# A minibinder for haloacid dehalogenase from Planctobacterium marinum

Target sequence: MLDKYKVVIFDWDGTIMDSISHIVQCVQQAAKSNALPVPDEQSVKNIIGLSLPEAFSTLYGKDKEADFEQFRENYKAQYIKDDDVNLPLFDYVDTLLTSLCEQNVKLSVATGKGRRGLDNAMHRSGLAEFFSYSRTSDEALSKPAPDMLLQTARYFNVHPNECIMIGDSIHDLNMANNAGMDSIGVSFGAHSKSILTEAKPLTILDCYSHALQWLK

Starting binder sequence: QEEVSVEVDNEDPKIFEIKIDKNGEKMTIVIAKSHSAERMKEIIKMLVKGFGLELVEFSFEEKKTLSIKLKA

All structures and outcomes described here came from computation, not from experiment.

## 1. Gly50→Pro

Gly50→Pro, in the binder's first helix, was predicted to improve binding, and this variant became the current lead. Glycine had only grazed target Gln213, whereas proline packed against target Trp214. Its ring probably supplied a nonpolar surface well suited to the flat indole.

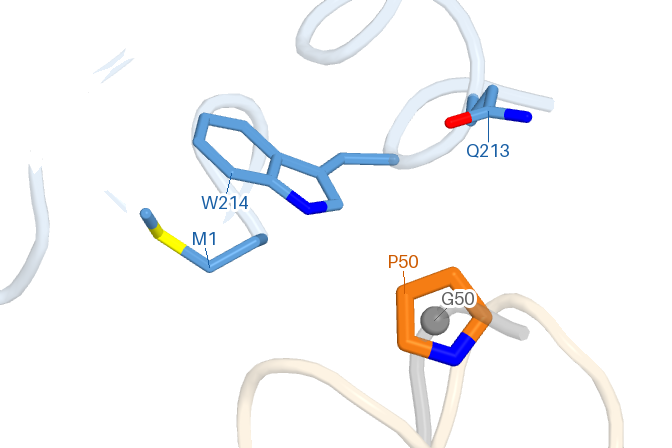
Gly50→Pro near target Met1, Gln213 and Trp214, with the old side chain in gray, the new one in orange and target residues in blue. These views use one predicted model apiece and draw its polar contacts as dashes; the description keeps to bonds found in a majority of the models.

## 2. His35→Phe and Met46→Arg

With His35→Phe in a loop and Met46→Arg in the first helix, predicted binding was much weaker, and the lead was kept. Phe35 still lay against target Lys200 but could not make histidine's hydrogen bond to the backbone of target Pro201. Arg46 retained methionine's contact with target Met1 and hydrogen-bonded to target Tyr5, but brought a positive charge near target Lys4. Either replacement could have been costly.

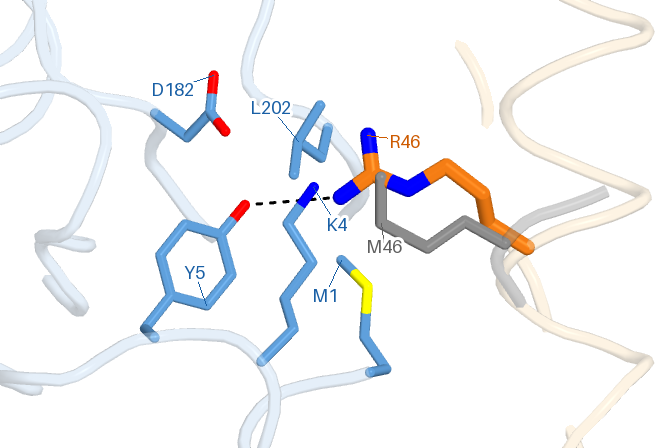
Met46→Arg near target Met1, Lys4 and Tyr5.

## 3. Met27→Phe

Met27→Phe, in the third strand, left the score essentially unchanged and was not adopted. Both side chains merely brushed target Gln213, so the ring added no appreciable packing in this setting.

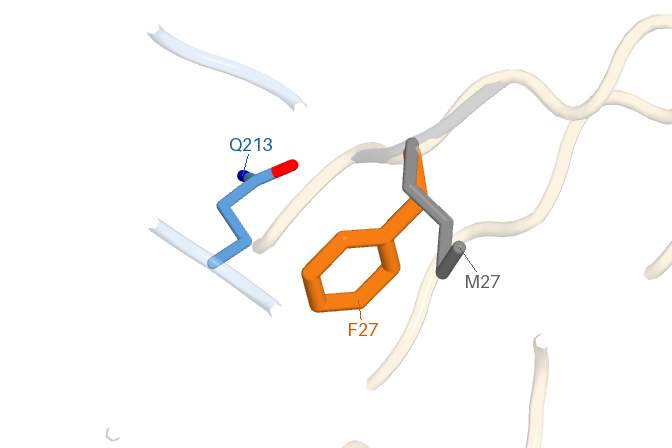
Met27→Phe beside target Gln213.

## 4. Met46→Phe, Leu47→Ala and Phe51→Ile

The helix replacements Met46→Phe, Leu47→Ala and Phe51→Ile were together far inferior by the score and were discarded. Phe46 extended its packing from target Met1 to Lys4 and Tyr5, and Ile51 still met target Gln213. Ala47, however, was too short to reproduce leucine's packing against target Met1, Thr203 and Trp214. That loss was a plausible cause, though it was not tested alone.

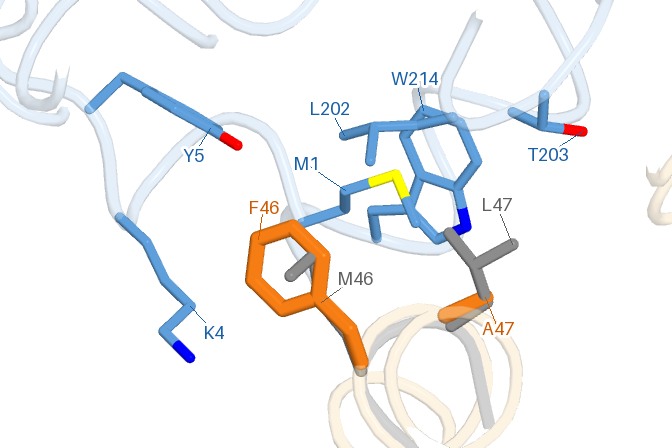
Met46→Phe and Leu47→Ala near target Met1, Lys4, Tyr5, Thr203 and Trp214.

## 5. His35→Phe

By itself, His35→Phe was predicted to impair binding severely and was rejected. The ring stayed on target Lys200, but the hydrogen bond to target Pro201 disappeared, as did the packing of binder Ser34 on Lys200. This version of the binder apparently depended on those loop contacts. The replacement could therefore have accounted for variant 2 without any penalty from Arg46.

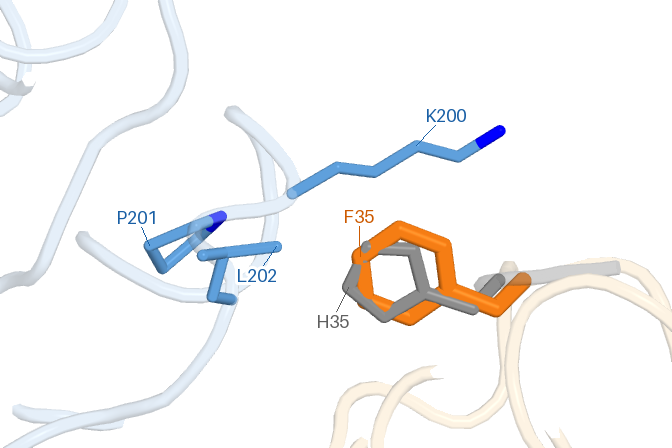
His35→Phe near target Lys200, Pro201 and Leu202.

## 6. Glu25→Arg and Arg39→Tyr

Glu25→Arg in the third strand, combined with Arg39→Tyr in the first helix, was computed to be highly unfavorable, so the lead stood. No reliable binding arrangement emerged. In the lead, Glu25 had scarcely reached target Gln213, while Arg39 had formed a salt bridge with target Asp182. Neutral tyrosine could not supply that charge pairing, which may have contributed.

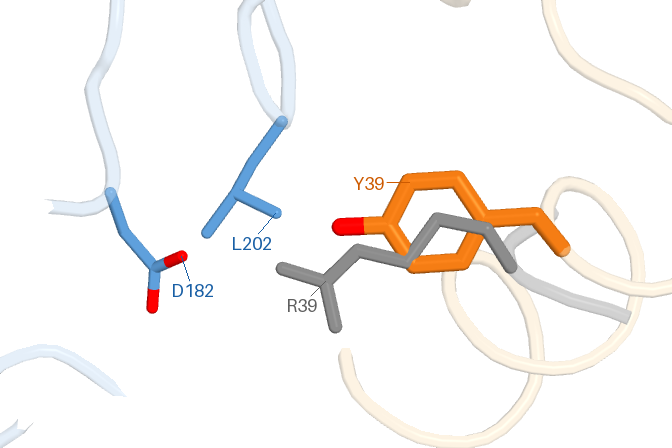
Arg39→Tyr near target Asp182 and Leu202.

## 7. Lys14→His and Pro50→Tyr

A variant carrying the loop replacement Lys14→His and the helix replacement Pro50→Tyr was predicted to bind far more weakly and was dropped. Its placement on the target was uncertain. Lys14 had hydrogen-bonded to target Ser194 and paired with target Glu198, a role poorly suited to the shorter, mostly uncharged histidine. Tyrosine may also have been too bulky for proline's place against target Trp214.

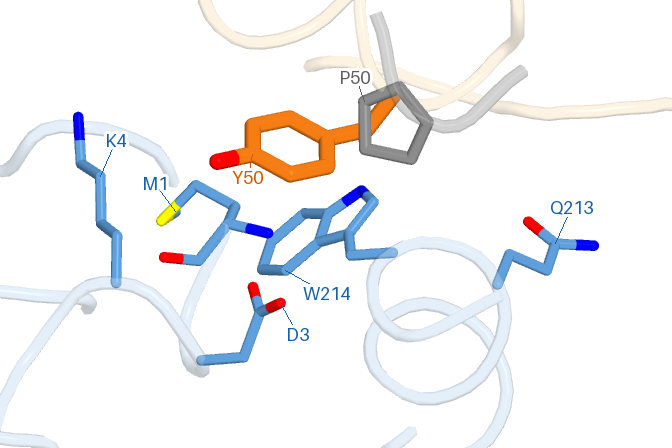
Pro50→Tyr near target Met1, Lys4, Gln213 and Trp214.

## 8. His35→Gln and Lys49→Ala

His35→Gln with Lys49→Ala made no clear difference to predicted binding, and neither was carried forward. Gln35 packed on target Lys200 and hydrogen-bonded to the backbone of both Lys200 and Pro201, so its amide seemed an adequate substitute for histidine. Binder position 49, in the helix, had no persistent target contact with either side chain.

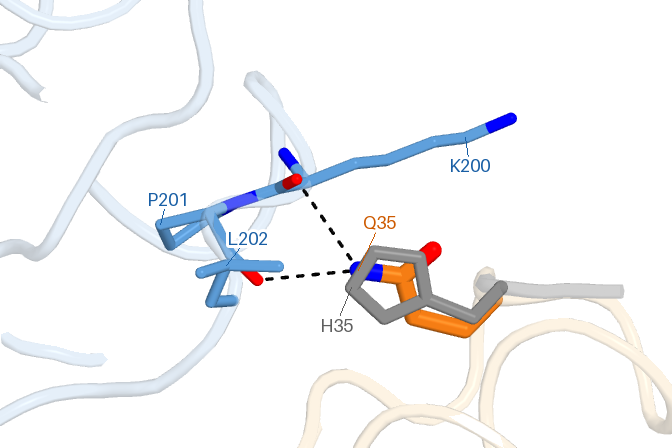
His35→Gln near target Lys200, Pro201 and Leu202.

## 9. Ile15→Tyr, Pro50→Gly and Leu53→Ile

Ile15→Tyr in the second strand, the reversion Pro50→Gly and Leu53→Ile in a loop together scored about level with the lead, which was retained. Isoleucine had packed only on target Thr197, while Tyr15 also covered Lys193 and Ser194. Gly50 gave up proline's packing on target Trp214, and binder position 53 remained without a steady partner. A gain at position 15 may have offset a loss at 50.

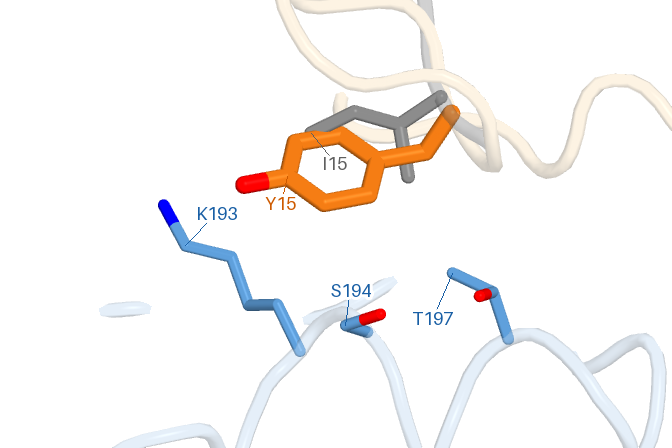
Ile15→Tyr near target Lys193, Ser194 and Thr197.

## 10. Lys26→Met

Lys26→Met, in the third strand, was inferior by the score and was set aside. Lysine had made only marginal contact with target Gln213, whereas Met26 formed a backbone hydrogen bond to it. The contacts did not explain the decline.

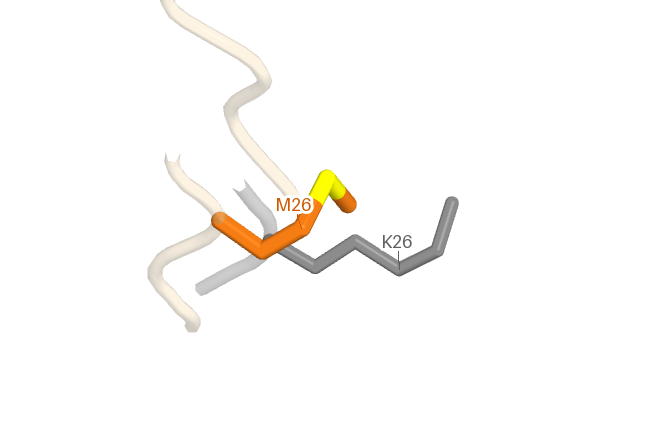
Lys26→Met, with no target residue close enough to be drawn.

## 11. Lys26→Pro

With Lys26→Pro, predicted binding was about the same, and the lead did not change. Pro26 made a backbone hydrogen bond to target Gln213, as methionine had, and binder Pro50 gained packing on target Met1. The shared bond evidently did not determine how either variant fared.

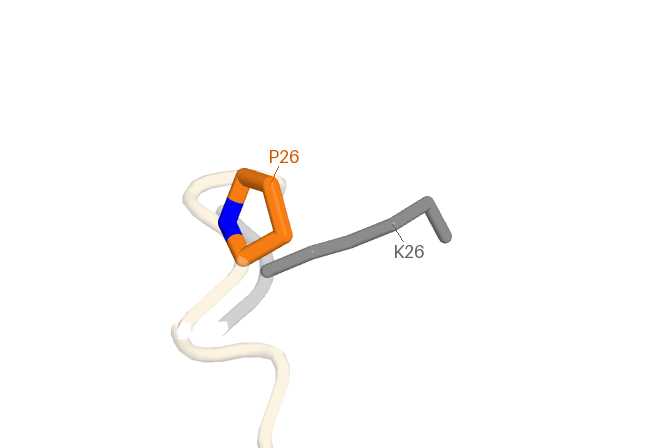
Lys26→Pro, with no target residue near enough to be shown.

## 12. Lys14→Gln, Ala32→Leu and His35→Ile

The combination of Lys14→Gln, Ala32→Leu and His35→Ile was predicted to impair binding greatly and was not kept. The binder could not be positioned with confidence. Glutamine lacked the charge that had paired with target Glu198, and isoleucine had no side-chain donor for target Pro201. In the third strand, leucine may have crowded target Thr197, where alanine had fitted. These effects could not be separated.

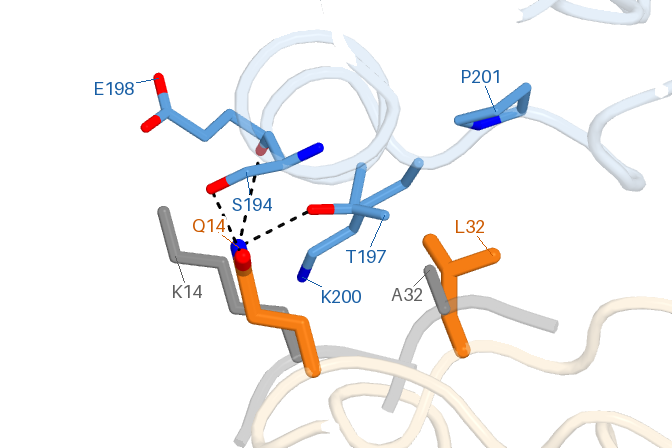
Lys14→Gln and Ala32→Leu near target Ser194, Thr197, Glu198, Lys200 and Pro201.

## 13. Ile15→Met, Val30→Lys and Ser34→Glu

Predicted binding was far weaker with Ile15→Met, Val30→Lys and Ser34→Glu, and the lead remained in place. Met15 kept contact with target Thr197 and added Lys193, while Glu34 rested on target Lys200 as serine had. In the third strand, Lys30 preserved the backbone hydrogen bond to target Thr203 but lost valine's packing on Ile204. It formed a salt bridge with target Asp206 while approaching the like charge of Lys193. Repulsion and lost nonpolar contact may have outweighed the new ion pair.

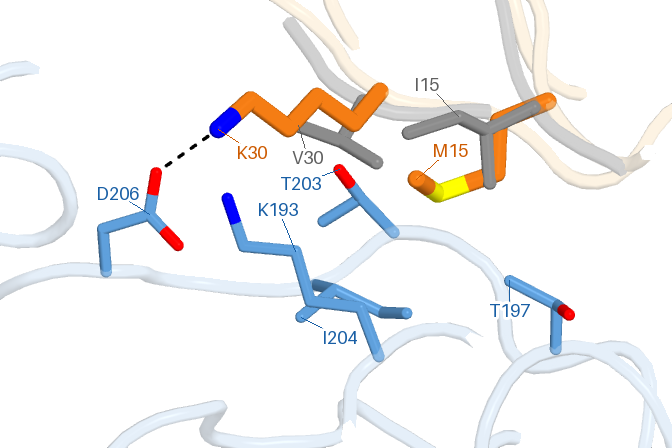
Val30→Lys and Ile15→Met near target Lys193, Thr197, Thr203, Ile204 and Asp206.

## 14. Lys26→Arg, Met46→Gln and Leu47→Ile

Lys26→Arg, Met46→Gln and Leu47→Ile were jointly computed to be unfavorable and were not taken further. Arg26 made the backbone hydrogen bond to target Gln213, and Ile47 retained all of leucine's partners. The polar Gln46 only skimmed target Met1, where methionine had packed. This was the clearest contact loss, although not a demonstrated cause.

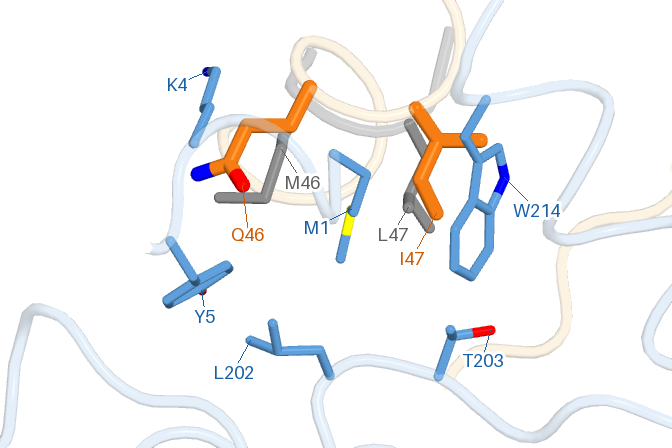
Leu47→Ile and Met46→Gln near target Met1, Lys4, Thr203 and Trp214.

## 15. Met27→Phe, His35→Phe and Phe51→Leu

The variant with Met27→Phe, His35→Phe and Phe51→Leu was predicted to bind more tightly and became the current lead. Phe27 now packed against target His210, Gln213 and Trp214, and Leu51 kept the contact with Gln213. Phe35 again lay on target Lys200 without bonding to Pro201, but new backbone hydrogen bonds linked binder Ser34 to Lys200 and binder Leu47 to Trp214.

Alone, Phe27 had been neutral and Phe35 strongly unfavorable. The smaller Leu51 may have made room for Phe27 to reach the target helix, but only the combination could be credited.

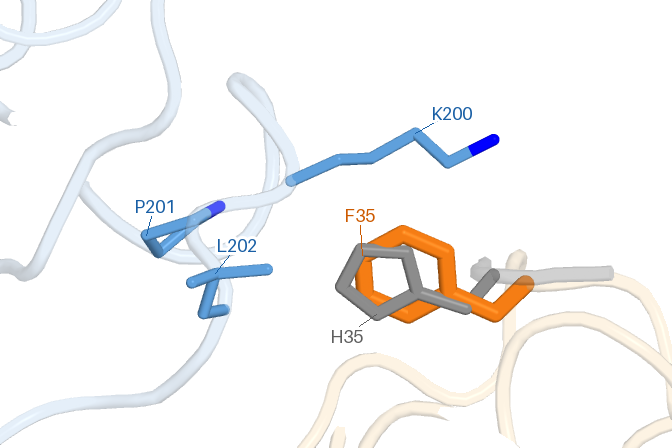
His35→Phe near target Lys200, Pro201 and Leu202.

## 16. Ile15→Tyr and Lys26→Pro

Adding Ile15→Tyr and Lys26→Pro gave a variant superior by the score, which took over as the current lead. Tyr15 again widened isoleucine's contact with target Thr197 to include Lys193 and Ser194, and Pro26 maintained the backbone hydrogen bond to target Gln213. Binder Val30 gained packing on Lys193 and binder Leu51 on Trp214, although the bond from Ser34 to target Lys200 was lost. Tyrosine's broader coverage was a plausible source of the gain, but neither replacement was isolated in this background.

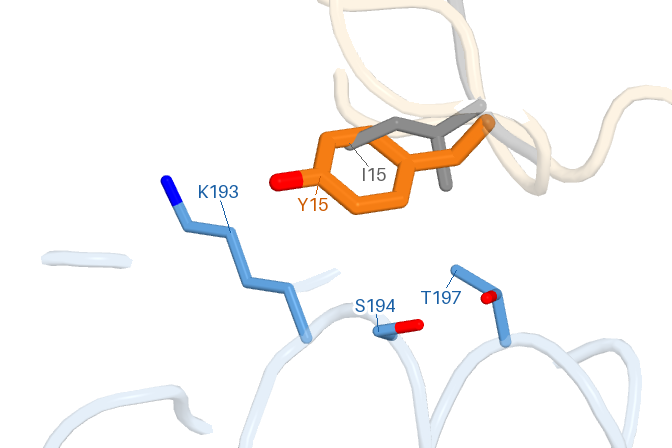
Ile15→Tyr beside target Lys193, Ser194 and Thr197.

## 17. Ile29→Ser, Arg39→Pro and Pro50→Ser

Ile29→Ser, Arg39→Pro and Pro50→Ser together proved far inferior by the score, and the lead was retained. No dependable model of the complex resulted. Ile29, in the third strand, and Arg39 had made only slight target contacts in the lead, whereas Pro50 had packed on target Met1 and Trp214. Serine offered little nonpolar surface there, and proline at 39 may have disturbed the binder's helix.

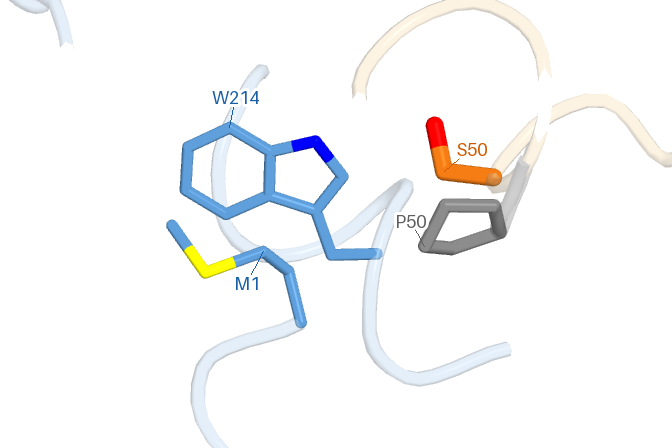
Pro50→Ser near target Met1 and Trp214, with the variant laid onto the earlier design's pose.

## The final design

Variant 16 was the best overall, with a confidently modelled interface and much stronger predicted binding than the start. It carried Ile15→Tyr, Lys26→Pro, Met27→Phe, His35→Phe, Gly50→Pro and Phe51→Leu.

Final binder sequence: QEEVSVEVDNEDPKYFEIKIDKNGEPFTIVIAKSFSAERMKEIIKMLVKPLGLELVEFSFEEKKTLSIKLKA

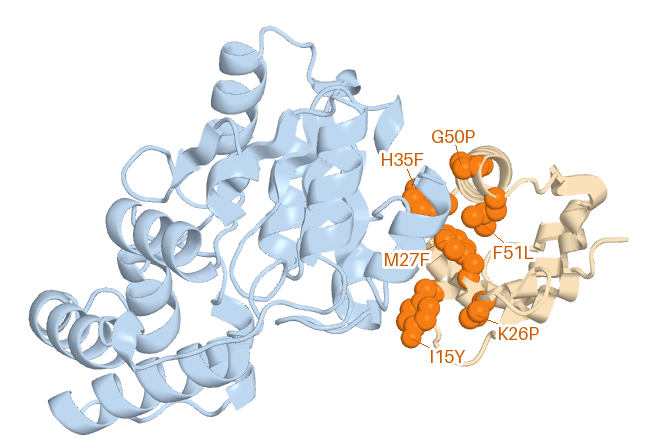
The whole final complex, with the target in pale blue, the binder in pale orange and side chains that differ from the start as orange spheres.

## What the predictions favored

The predictions favored a nonpolar cluster around target Trp214 and Met1, supplied by binder Phe27, Met46, Leu47, Pro50 and Leu51, with Ile43 on target Leu202. Proline over glycine at position 50 was the only gain isolated to one replacement.

At the target helix bearing Lys193 and Glu198, the preferred binder offered a broad aromatic side chain at 15, a positive charge at 14 for Glu198 and a negative charge at 17 for Lys193. Binder Val30 combined compact packing on target Ile204 with a backbone hydrogen bond to Thr203. Binder position 35, on target Lys200, tolerated histidine or glutamine in the earlier lead, but phenylalanine only alongside Phe27 and Leu51.

Methionine at binder position 26 was disfavored on its own. Variants that shortened Leu47, put polar side chains at 46, 50 or 30, or replaced Lys14 or Arg39 also fared poorly, always in combination with other replacements, so these were patterns to avoid rather than separately established penalties.